A methionine on one helix sits in the middle of the site studied here, with leucines and polar residues around it. The target is the HD domain of a probable nicotinate-nucleotide adenylyltransferase/Ap4A hydrolase from Mycoplasma pneumoniae, and the binder is a nanobody.

Target: RMQHCLRVGQLAKTLAVANKLDGKTAYTAGAYHDLAKQLPQAQLEKLAKVAGVNDYPSWKVLHSYAGAYILKHWYGLNNSAVFSAIWNHTVPPQKMSQLDMIIYLADKLEPM

Starting nanobody: EVQLVESGGGLVQAGGSLRLSCVASGIISDGYILAWYRQPPGNERDWVATIYRSRTVYADSVKGRFTVSRDNAKNTLYLQMNSLEPEDTATYYCWDLNNNIWGQGTLVTVSS

This is the structural model for those sequences.
Amino acid sequence: RMQHCLRVGQLAKTLAVANKLDGKTAYTAGAYHDLAKQLPQAQLEKLAKVAGVNDYPSWKVLHSYAGAYILKHWYGLNNSAVFSAIWNHTVPPQKMSQLDMIIYLADKLEPM
Amino acid sequence: EVQLVESGGGLVQAGGSLRLSCVASGIISDGYILAWYRQPPGNERDWVATIYRSRTVYADSVKGRFTVSRDNAKNTLYLQMNSLEPEDTATYYCWDLNNNIWGQGTLVTVSS
Repeated sequence: RMQHCLRVGQLAKTLAVANKLDGKTAYTAGAYHDLAKQLPQAQLEKLAKVAGVNDYPSWKVLHSYAGAYILKHWYGLNNSAVFSAIWNHTVPPQKMSQLDMIIYLADKLEPM
Repeated sequence: EVQLVESGGGLVQAGGSLRLSCVASGIISDGYILAWYRQPPGNERDWVATIYRSRTVYADSVKGRFTVSRDNAKNTLYLQMNSLEPEDTATYYCWDLNNNIWGQGTLVTVSS
């Protein structure tokens, strides 16, 4: 799990720099995208509710919302681009930002 | 400044096929992230597929039916659409993430 997240961070940074985006921001979003993945379902559901998420296709996507929430509110990471990229990495929105797409792509391309 | 022009849209019967093209006015390198989106009538744009180098990712709704490819010598991105369904009716757009530019779109109508 940790090696996957570090590889996603590295790939996201490479993609971001190649596309004239900030590499440090991309690395951060990629490295932490699955921060909440190992939390139990009940805890993920509670965090999602606190984050304002009441409708979702499966509890298995909730770590994206919980992880973004934890980074912002527990660790004080106040970067809206990072928040968005982590929030959207499991259920992509209709229109992804450049960073949203980079994190989604990096996650899909890196093996677990 | 790169501009993108989509073509190949039209009316097709359900079960049929179409191939869309997106021609760039400038050079598109293998390092560019290129994507197809579609906008169903009365709805927002939805992500369809992304290509980076030889790697491709697809929205679940089109997996196995659509294929994205690129021809760098022609500065062209393609979307091969097979087994078309009425739900595929939309205006299709290409997106160049590197320059953050969109094409003007090409309309695909799938009749039942």

All structures and binding effects are computed, and only experiments could confirm them. Numbering runs sequentially along each chain, with no antibody scheme. Each mutant is made from, and compared with, the parent sequence, meaning the best nanobody so far.

## Mutant 1: G31F+I33E+N99H

In CDR1, Gly31 grazes target Asn19, and Ile33 rests against target Leu15 and Leu105. In CDR3, Asn99 brushes target Lys20. The swaps are predicted to weaken binding sharply, and no reliable pose emerges. A carboxylate between leucines is a plausible cause, though untested alone.

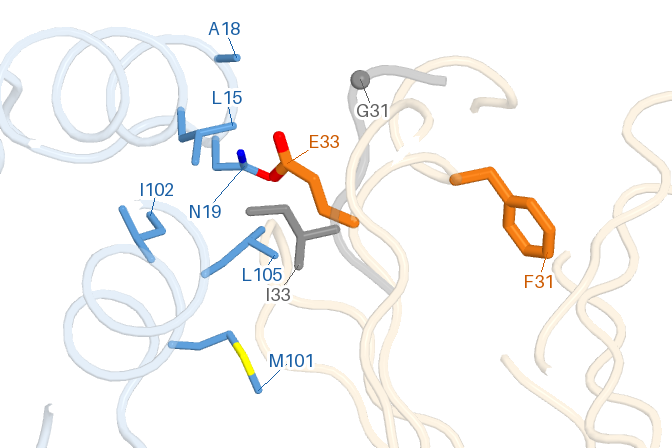
I33E and G31F overlaid on the parent pose near Leu15, Asn19 and Leu105, with old side chains gray, new ones orange and target residues blue. Throughout, dashed lines are the polar contacts of just the one model drawn; a bond that most other predictions lack is treated as absent in the text.

## Mutant 2: Y52F+N98A

Tyr52 in CDR2 touches target Leu15, Leu105 and Leu109, while Asn98 in CDR3 meets target Asn19 and hydrogen-bonds to it through the backbone. Predicted affinity is much higher, and this becomes the parent sequence.

Of those leucines, Phe52 touches only Leu15 here, and Ala98 lies against target Asn19 and Lys20. Binder Gly31 and Ile33 gain backbone hydrogen bonds to Asn19. Shedding a hydroxyl may suit the leucines, and a smaller residue 98 may let CDR1 reach Asn19, but the contributions cannot be separated.

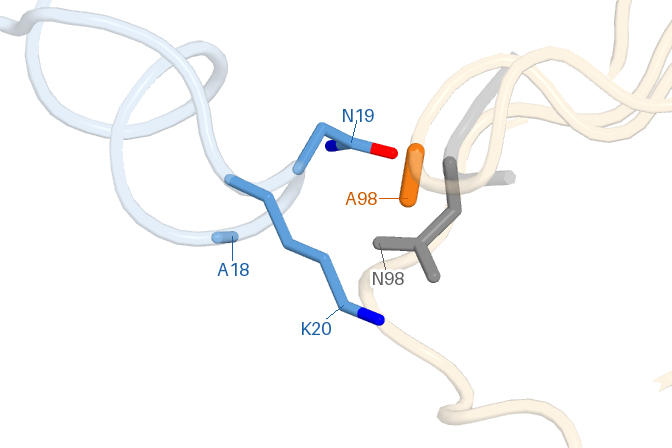
N98A beside target Ala18, Asn19 and Lys20.

## Mutant 3: I33H+V57Y+A98N

Ile33 contacts target Leu15, Asn19 and Leu105, Val57 in CDR2 contacts target Leu105 and Lys108, and Ala98 contacts target Asn19 and Lys20. The mutant probably binds far less tightly, by prediction, and its placement is uncertain. Every swap adds bulk and polarity, which close-fitting positions may not accept.

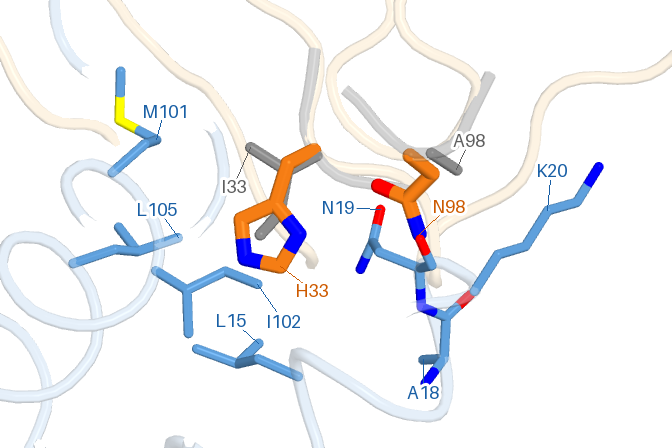
I33H and A98N overlaid on the parent pose near target Leu15, Asn19, Lys20 and Leu105.

## Mutant 4: G31L+L97M

Gly31 makes a backbone hydrogen bond to target Asn19. Leu97 in CDR3 sits among target Asn19, Gln98, Met101 and Ile102, with a backbone hydrogen bond to Gln98. The pair is expected to give a looser binder, so the parent stays.

Both positions keep their contacts, and Leu31 adds target Ala18. However, binder Trp95 leaves target Met101 and binder Asn100 leaves target Gln98, suggesting an unhelpful shift in CDR3.

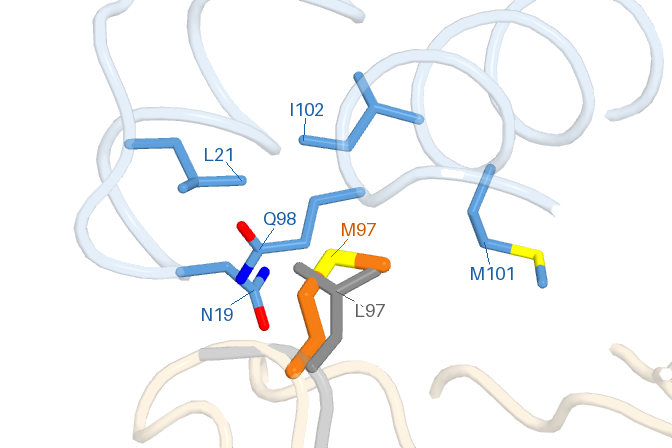
L97M among target Asn19, Gln98, Met101 and Ile102.

## Mutant 5: Y32T+I33F+A98Q

Tyr32 in CDR1 leans on target Lys20, Ile33 spans target Leu15, Asn19 and Leu105, and Ala98 adjoins target Asn19 and Lys20. With these swaps, modelled recognition deteriorates severely, leaving no trustworthy pose. Phenylalanine keeps position 33 hydrophobic, so crowding there or at 98 is a possibility, as is the loss of the Tyr32 ring.

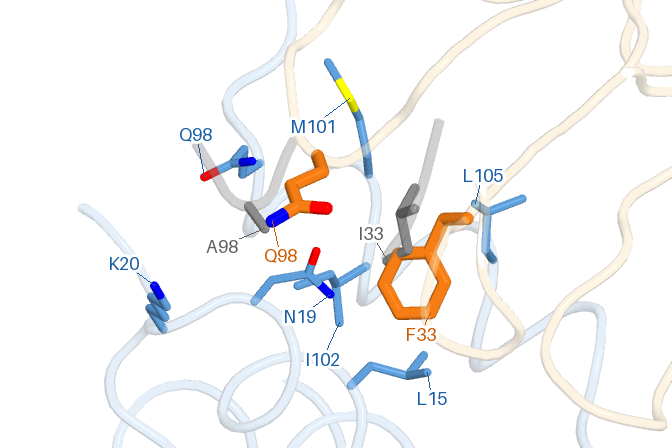
I33F and A98Q near target Leu15, Asn19, Lys20 and Leu105.

## Mutant 6: T50G+L97I+N99L

Thr50 in CDR2 touches target Met101, as does Leu97, which also reaches target Asn19, Gln98 and Ile102. Asn99 now hydrogen-bonds to target Lys20. The swaps are predicted to strongly disfavor complex formation, and no dependable arrangement is found. Glycine offers Met101 no side chain, isoleucine branches closer to the backbone, and leucine's side chain cannot hydrogen-bond. Any of these could matter.

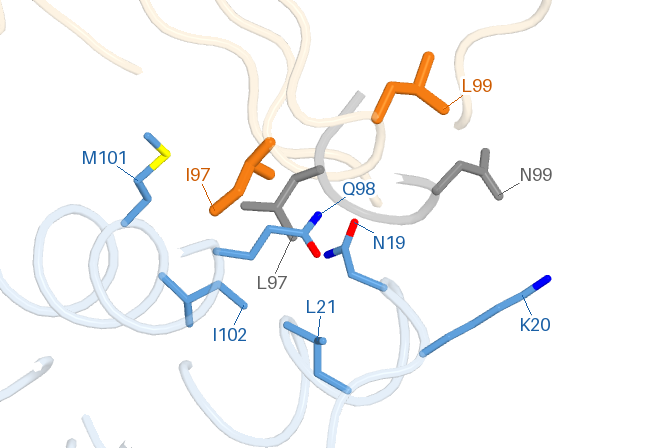
L97I and N99L near target Asn19, Lys20, Gln98 and Met101.

## Mutant 7: G31L+T50I+L97M

Gly31 hydrogen-bonds through its backbone to target Asn19, Thr50 touches target Met101, and Leu97 lies among target Asn19, Gln98, Met101 and Ile102. Together the swaps strengthen computed binding, and all three enter the parent sequence.

Leu31 adds target Ala18, Met97 keeps its neighbors but loses the backbone bond to Gln98, and Ile50 stays on Met101. Framework Trp47 moves from target Met101 and Tyr104 toward the target loop, touching Pro92 and Gln94 and hydrogen-bonding to the Pro93 backbone. Binder Asp46 loses its bond to Gln94.

Only T50I distinguishes this from mutant 4, so it earns the credit in this background. A fully nonpolar side chain presumably suits the methionine better than threonine does.

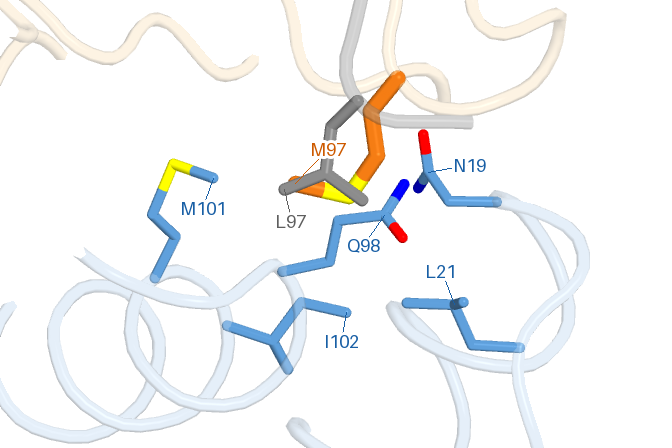
L97M beside target Asn19, Gln98, Met101 and Ile102.

## Mutant 8: L31N+I33V

Leu31 touches target Ala18, Ile33 touches target Leu15, Asn19 and Leu105, and both make backbone hydrogen bonds to Asn19. Predicted affinity is much lower than the parent's.

The backbone bonds survive, but Asn31 loses Ala18 and Val33 no longer reaches Leu15. Binder Phe52 loses Leu105, and binder Trp47 loses target Pro93 and Gln94 while regaining Tyr104. Thinner hydrophobic packing may loosen the whole fit.

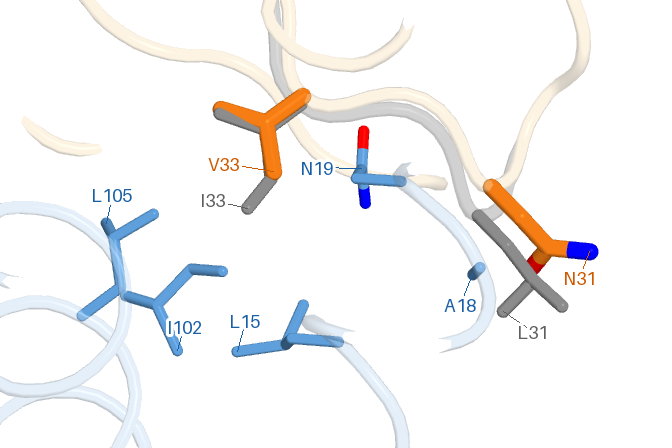
I33V and L31N near target Leu15, Ala18, Asn19 and Leu105.

## Mutant 9: F52L+M97N

Phe52 in this parent covers target Leu15, Leu105 and Leu109, and Met97 fits among target Asn19, Gln98, Met101 and Ile102. The modelled mutant probably holds the target far less tightly and has no convincing pose. Leucine offers less surface than the ring, and asparagine puts a short polar group by Met101 and Ile102, so both patches may suffer.

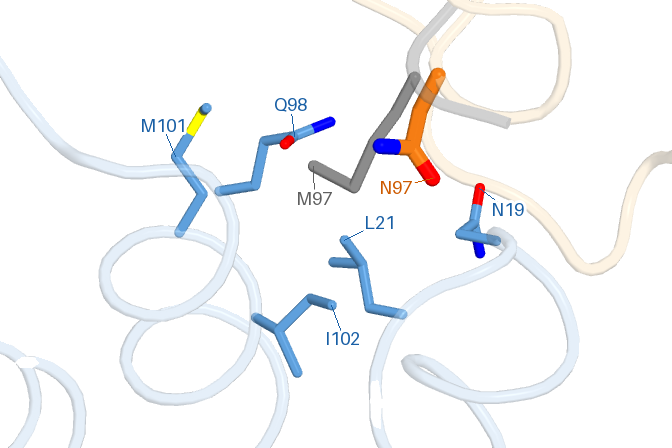
M97N overlaid on the parent pose near target Asn19, Gln98, Met101 and Ile102.

## Mutant 10: L31I+F52W

Leu31 contacts target Ala18 and Asn19, and Phe52 lies across target Leu15, Leu105 and Leu109. The swaps are expected to make a looser binder, and neither is kept.

Ile31 preserves its predecessor's contacts, but Trp52 misses Leu105. Binder Trp47 trades target Gln94 for Tyr104, and binder Asp46 regains its bond to Gln94. The larger ring may sit less well among the leucines.

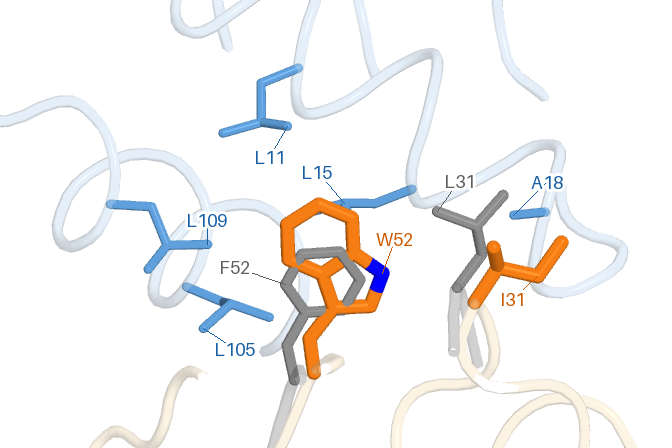
F52W and L31I near target Leu15, Ala18, Leu105 and Leu109.

## Mutant 11: L31A+Y32K+M97I

Leu31 rests on target Ala18, Tyr32 only skims target Ala18 and Asn19, and Met97 contacts target Asn19, Gln98, Met101 and Ile102. If these swaps are made, recognition is predicted to decline steeply, with no settled pose. As in mutant 6, isoleucine may be the wrong shape at 97, but again it is not tested alone.

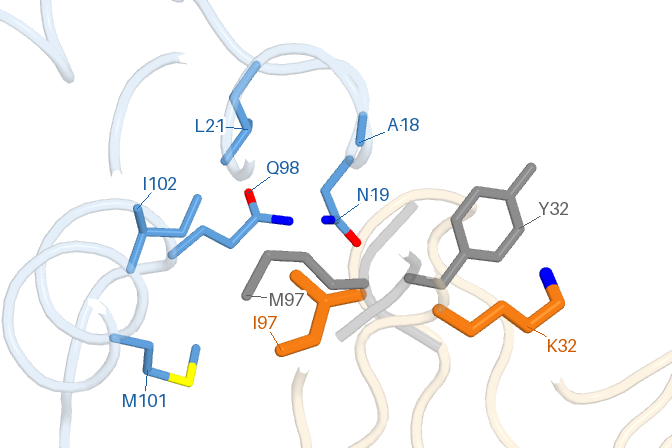
M97I and Y32K overlaid on the parent pose near target Ala18, Asn19, Gln98 and Met101.

## Mutant 12: L31V+Y32Q

Leu31 touches target Ala18 and bonds through its backbone to target Asn19, while Tyr32 has only glancing contact with them. In the computation, the pair strongly disfavors complex formation.

Val31 and Gln32 keep those same contacts. Binder Ile33 loses target Leu15, and framework Tyr37 gains target Met101. These modest changes do not readily explain so large a drop, though Tyr32 might help shape CDR1.

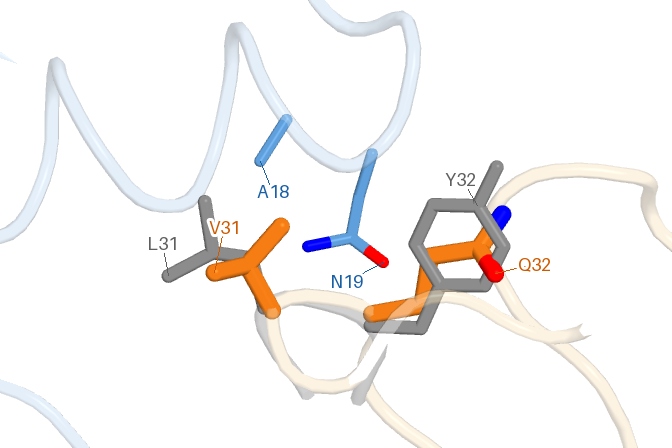
L31V and Y32Q beside target Ala18 and Asn19.

## Mutant 13: L31R+N100R

Leu31 contacts target Ala18 and Asn19, and Asn100 in CDR3 has no lasting contact with the target. The swaps are predicted to strengthen binding, and this becomes the parent sequence.

Arg31 gives up Ala18 but keeps the backbone bond to Asn19. Arg100 hydrogen-bonds to the backbone of target Asn19 and Lys20, and both touches and hydrogen-bonds to target Gln98. Arginine's reach and multiple donors appear to bridge this polar edge, making it the likelier contributor, although the swaps are not separated.

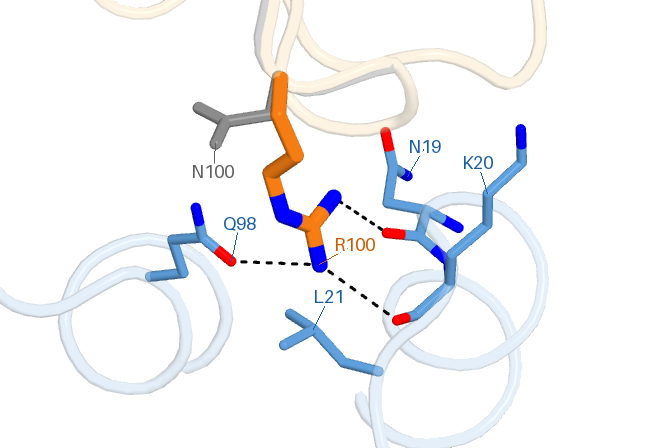
N100R beside target Asn19, Lys20 and Gln98.

## Mutant 14: R31I+I33W+V57Y

Arg31 makes a backbone bond to target Asn19, Ile33 nestles among target Leu15, Asn19, Ile102 and Leu105, and Val57 touches target Tyr104 and Lys108. Computed affinity is far lower, and no credible pose results. Tryptophan plausibly overfills the space at 33, though V57Y, shared with mutant 3, could also be responsible.

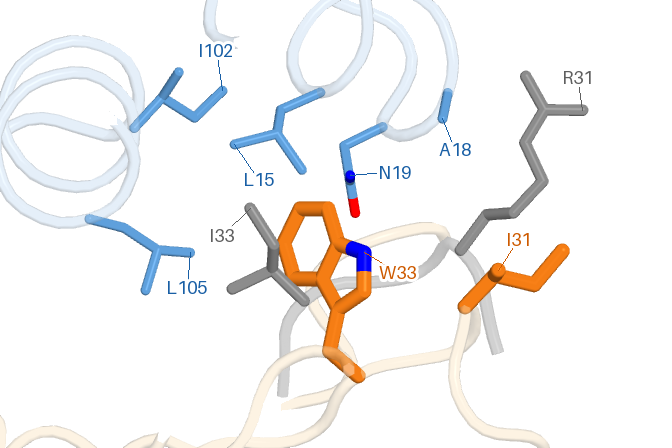
I33W and R31I overlaid on the parent pose near target Leu15, Asn19, Ile102 and Leu105.

## Mutant 15: R31L+I50R+N99R

Arg31 bonds through its backbone to target Asn19, Ile50 touches target Met101, and Asn99 hydrogen-bonds to target Lys20. The prediction is that this mutant probably binds much less tightly, and its position is unresolved. Leu31 was tolerated earlier, so suspicion falls on the arginines, one bringing charge to Met101 and the other facing a like-charged lysine.

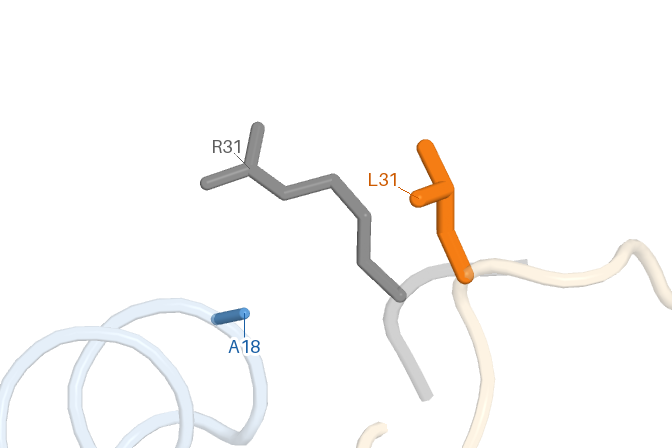
R31L overlaid on the parent pose beside target Ala18.

## Mutant 16: I50T+R100N

Ile50 rests on target Met101, and Arg100 links target Asn19, Lys20 and Gln98. Restoring the starting residues is expected to make a far looser binder.

Thr50 still touches Met101, but Asn100 merely grazes Gln98, without the arginine's hydrogen bonds. Binder Trp47 loses target Pro93 and Gln94, while binder Met97 gains a backbone bond to Gln98. This fits the readings of mutants 7 and 13 without apportioning the loss.

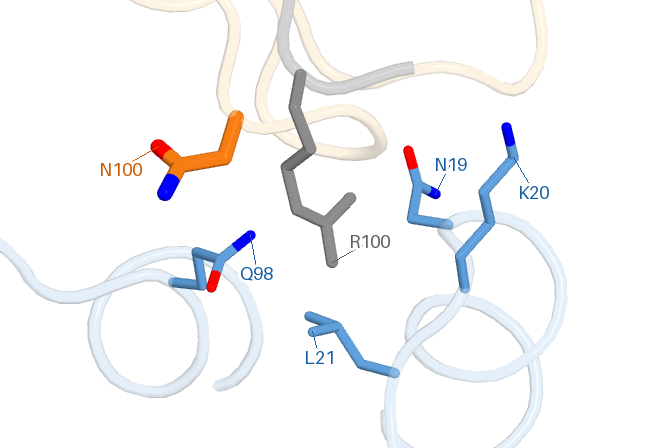
R100N near target Asn19, Lys20 and Gln98.

## Mutant 17: A98L+R100H

Ala98 sits against target Asn19, and Arg100 hydrogen-bonds to target Asn19, Lys20 and Gln98. With these swaps, predicted recognition worsens greatly, and the binder finds no reliable placement. Histidine may be too short to span that edge, and leucine may crowd Asn19.

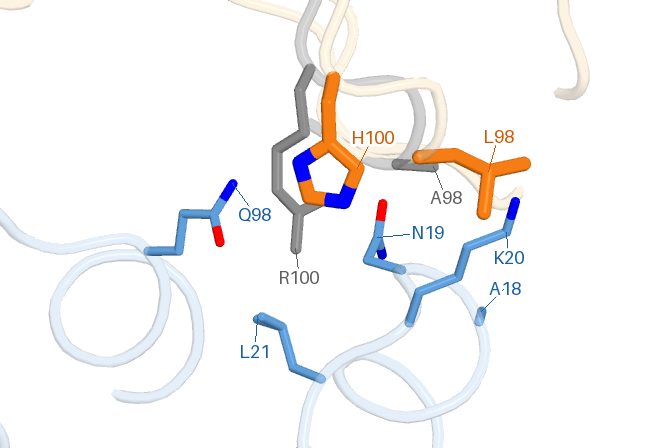
R100H and A98L near target Asn19, Lys20 and Gln98.

## Mutant 18: V57M+A98Q

Val57 lies against target Tyr104 and Lys108, and Ala98 against target Asn19. The pair is modelled to strongly disfavor complex formation, again without a dependable pose. Both side chains grow, so limited room is a reasonable guess.

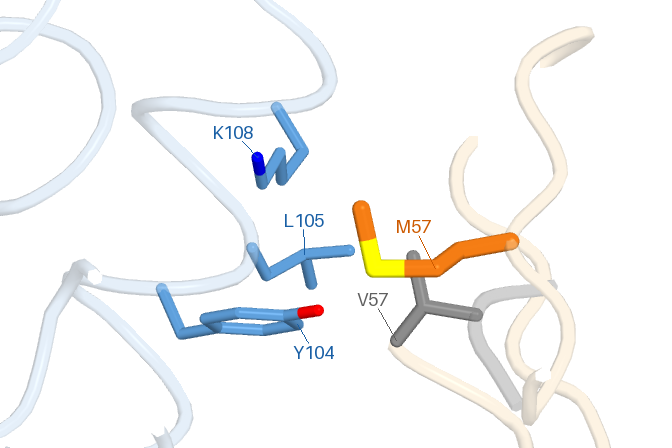
V57M beside target Tyr104, Leu105 and Lys108.

## What the target wants

The best design overall is mutant 13, carrying G31R+T50I+Y52F+L97M+N98A+N100R. It has a confidently modelled interface and is predicted to bind far better than the start.

Final nanobody: EVQLVESGGGLVQAGGSLRLSCVASGIISDRYILAWYRQPPGNERDWVAIIFRSRTVYADSVKGRFTVSRDNAKNTLYLQMNSLEPEDTATYYCWDMANRIWGQGTLVTVSS

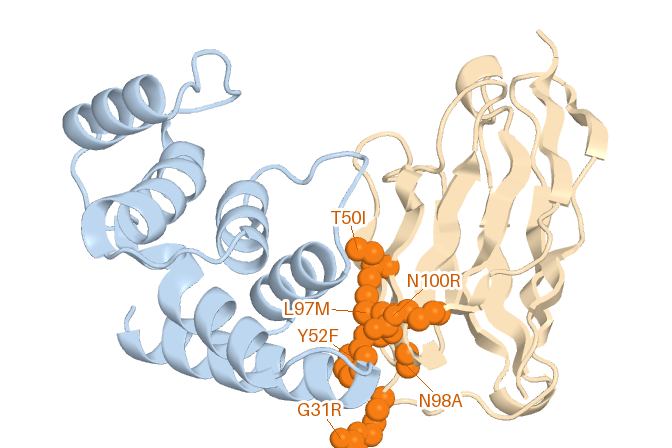
The final complex, with the target pale blue, the binder pale orange and side chains that differ from the start as orange spheres.

The predictions favor close-fitting nonpolar side chains on the target's helices. Binder Ile33 and Phe52 cover target Leu15 and Leu105, with Phe52 extending to Leu109. Binder Ile50, Trp95 and Met97 surround target Met101, and binder Val57 meets target Tyr104 and Lys108. Isoleucine at 50 has the most direct support, while methionine at 97 is never shown to beat leucine.

Around the rim, the predictions favor hydrogen bonding. Target Asn19 pairs with the binder backbone at 31 and 33, next to a small Ala98. Binder Asn99 engages target Lys20, and a long donor, Arg100, bridges the Asn19 and Lys20 backbone to target Gln98. Framework Trp47 lies along the target's Pro92 to Met96 loop, where binder Asp46 forms a salt bridge with target Lys95.

The predictions argue against changing the size or polarity of Ile33, replacing Tyr32, resizing Phe52, enlarging 57 or 98, placing charge or polarity at 50 or 97, and shortening Arg100. Most of these cautions come from combined swaps, so they are firmer as a pattern than for any single position.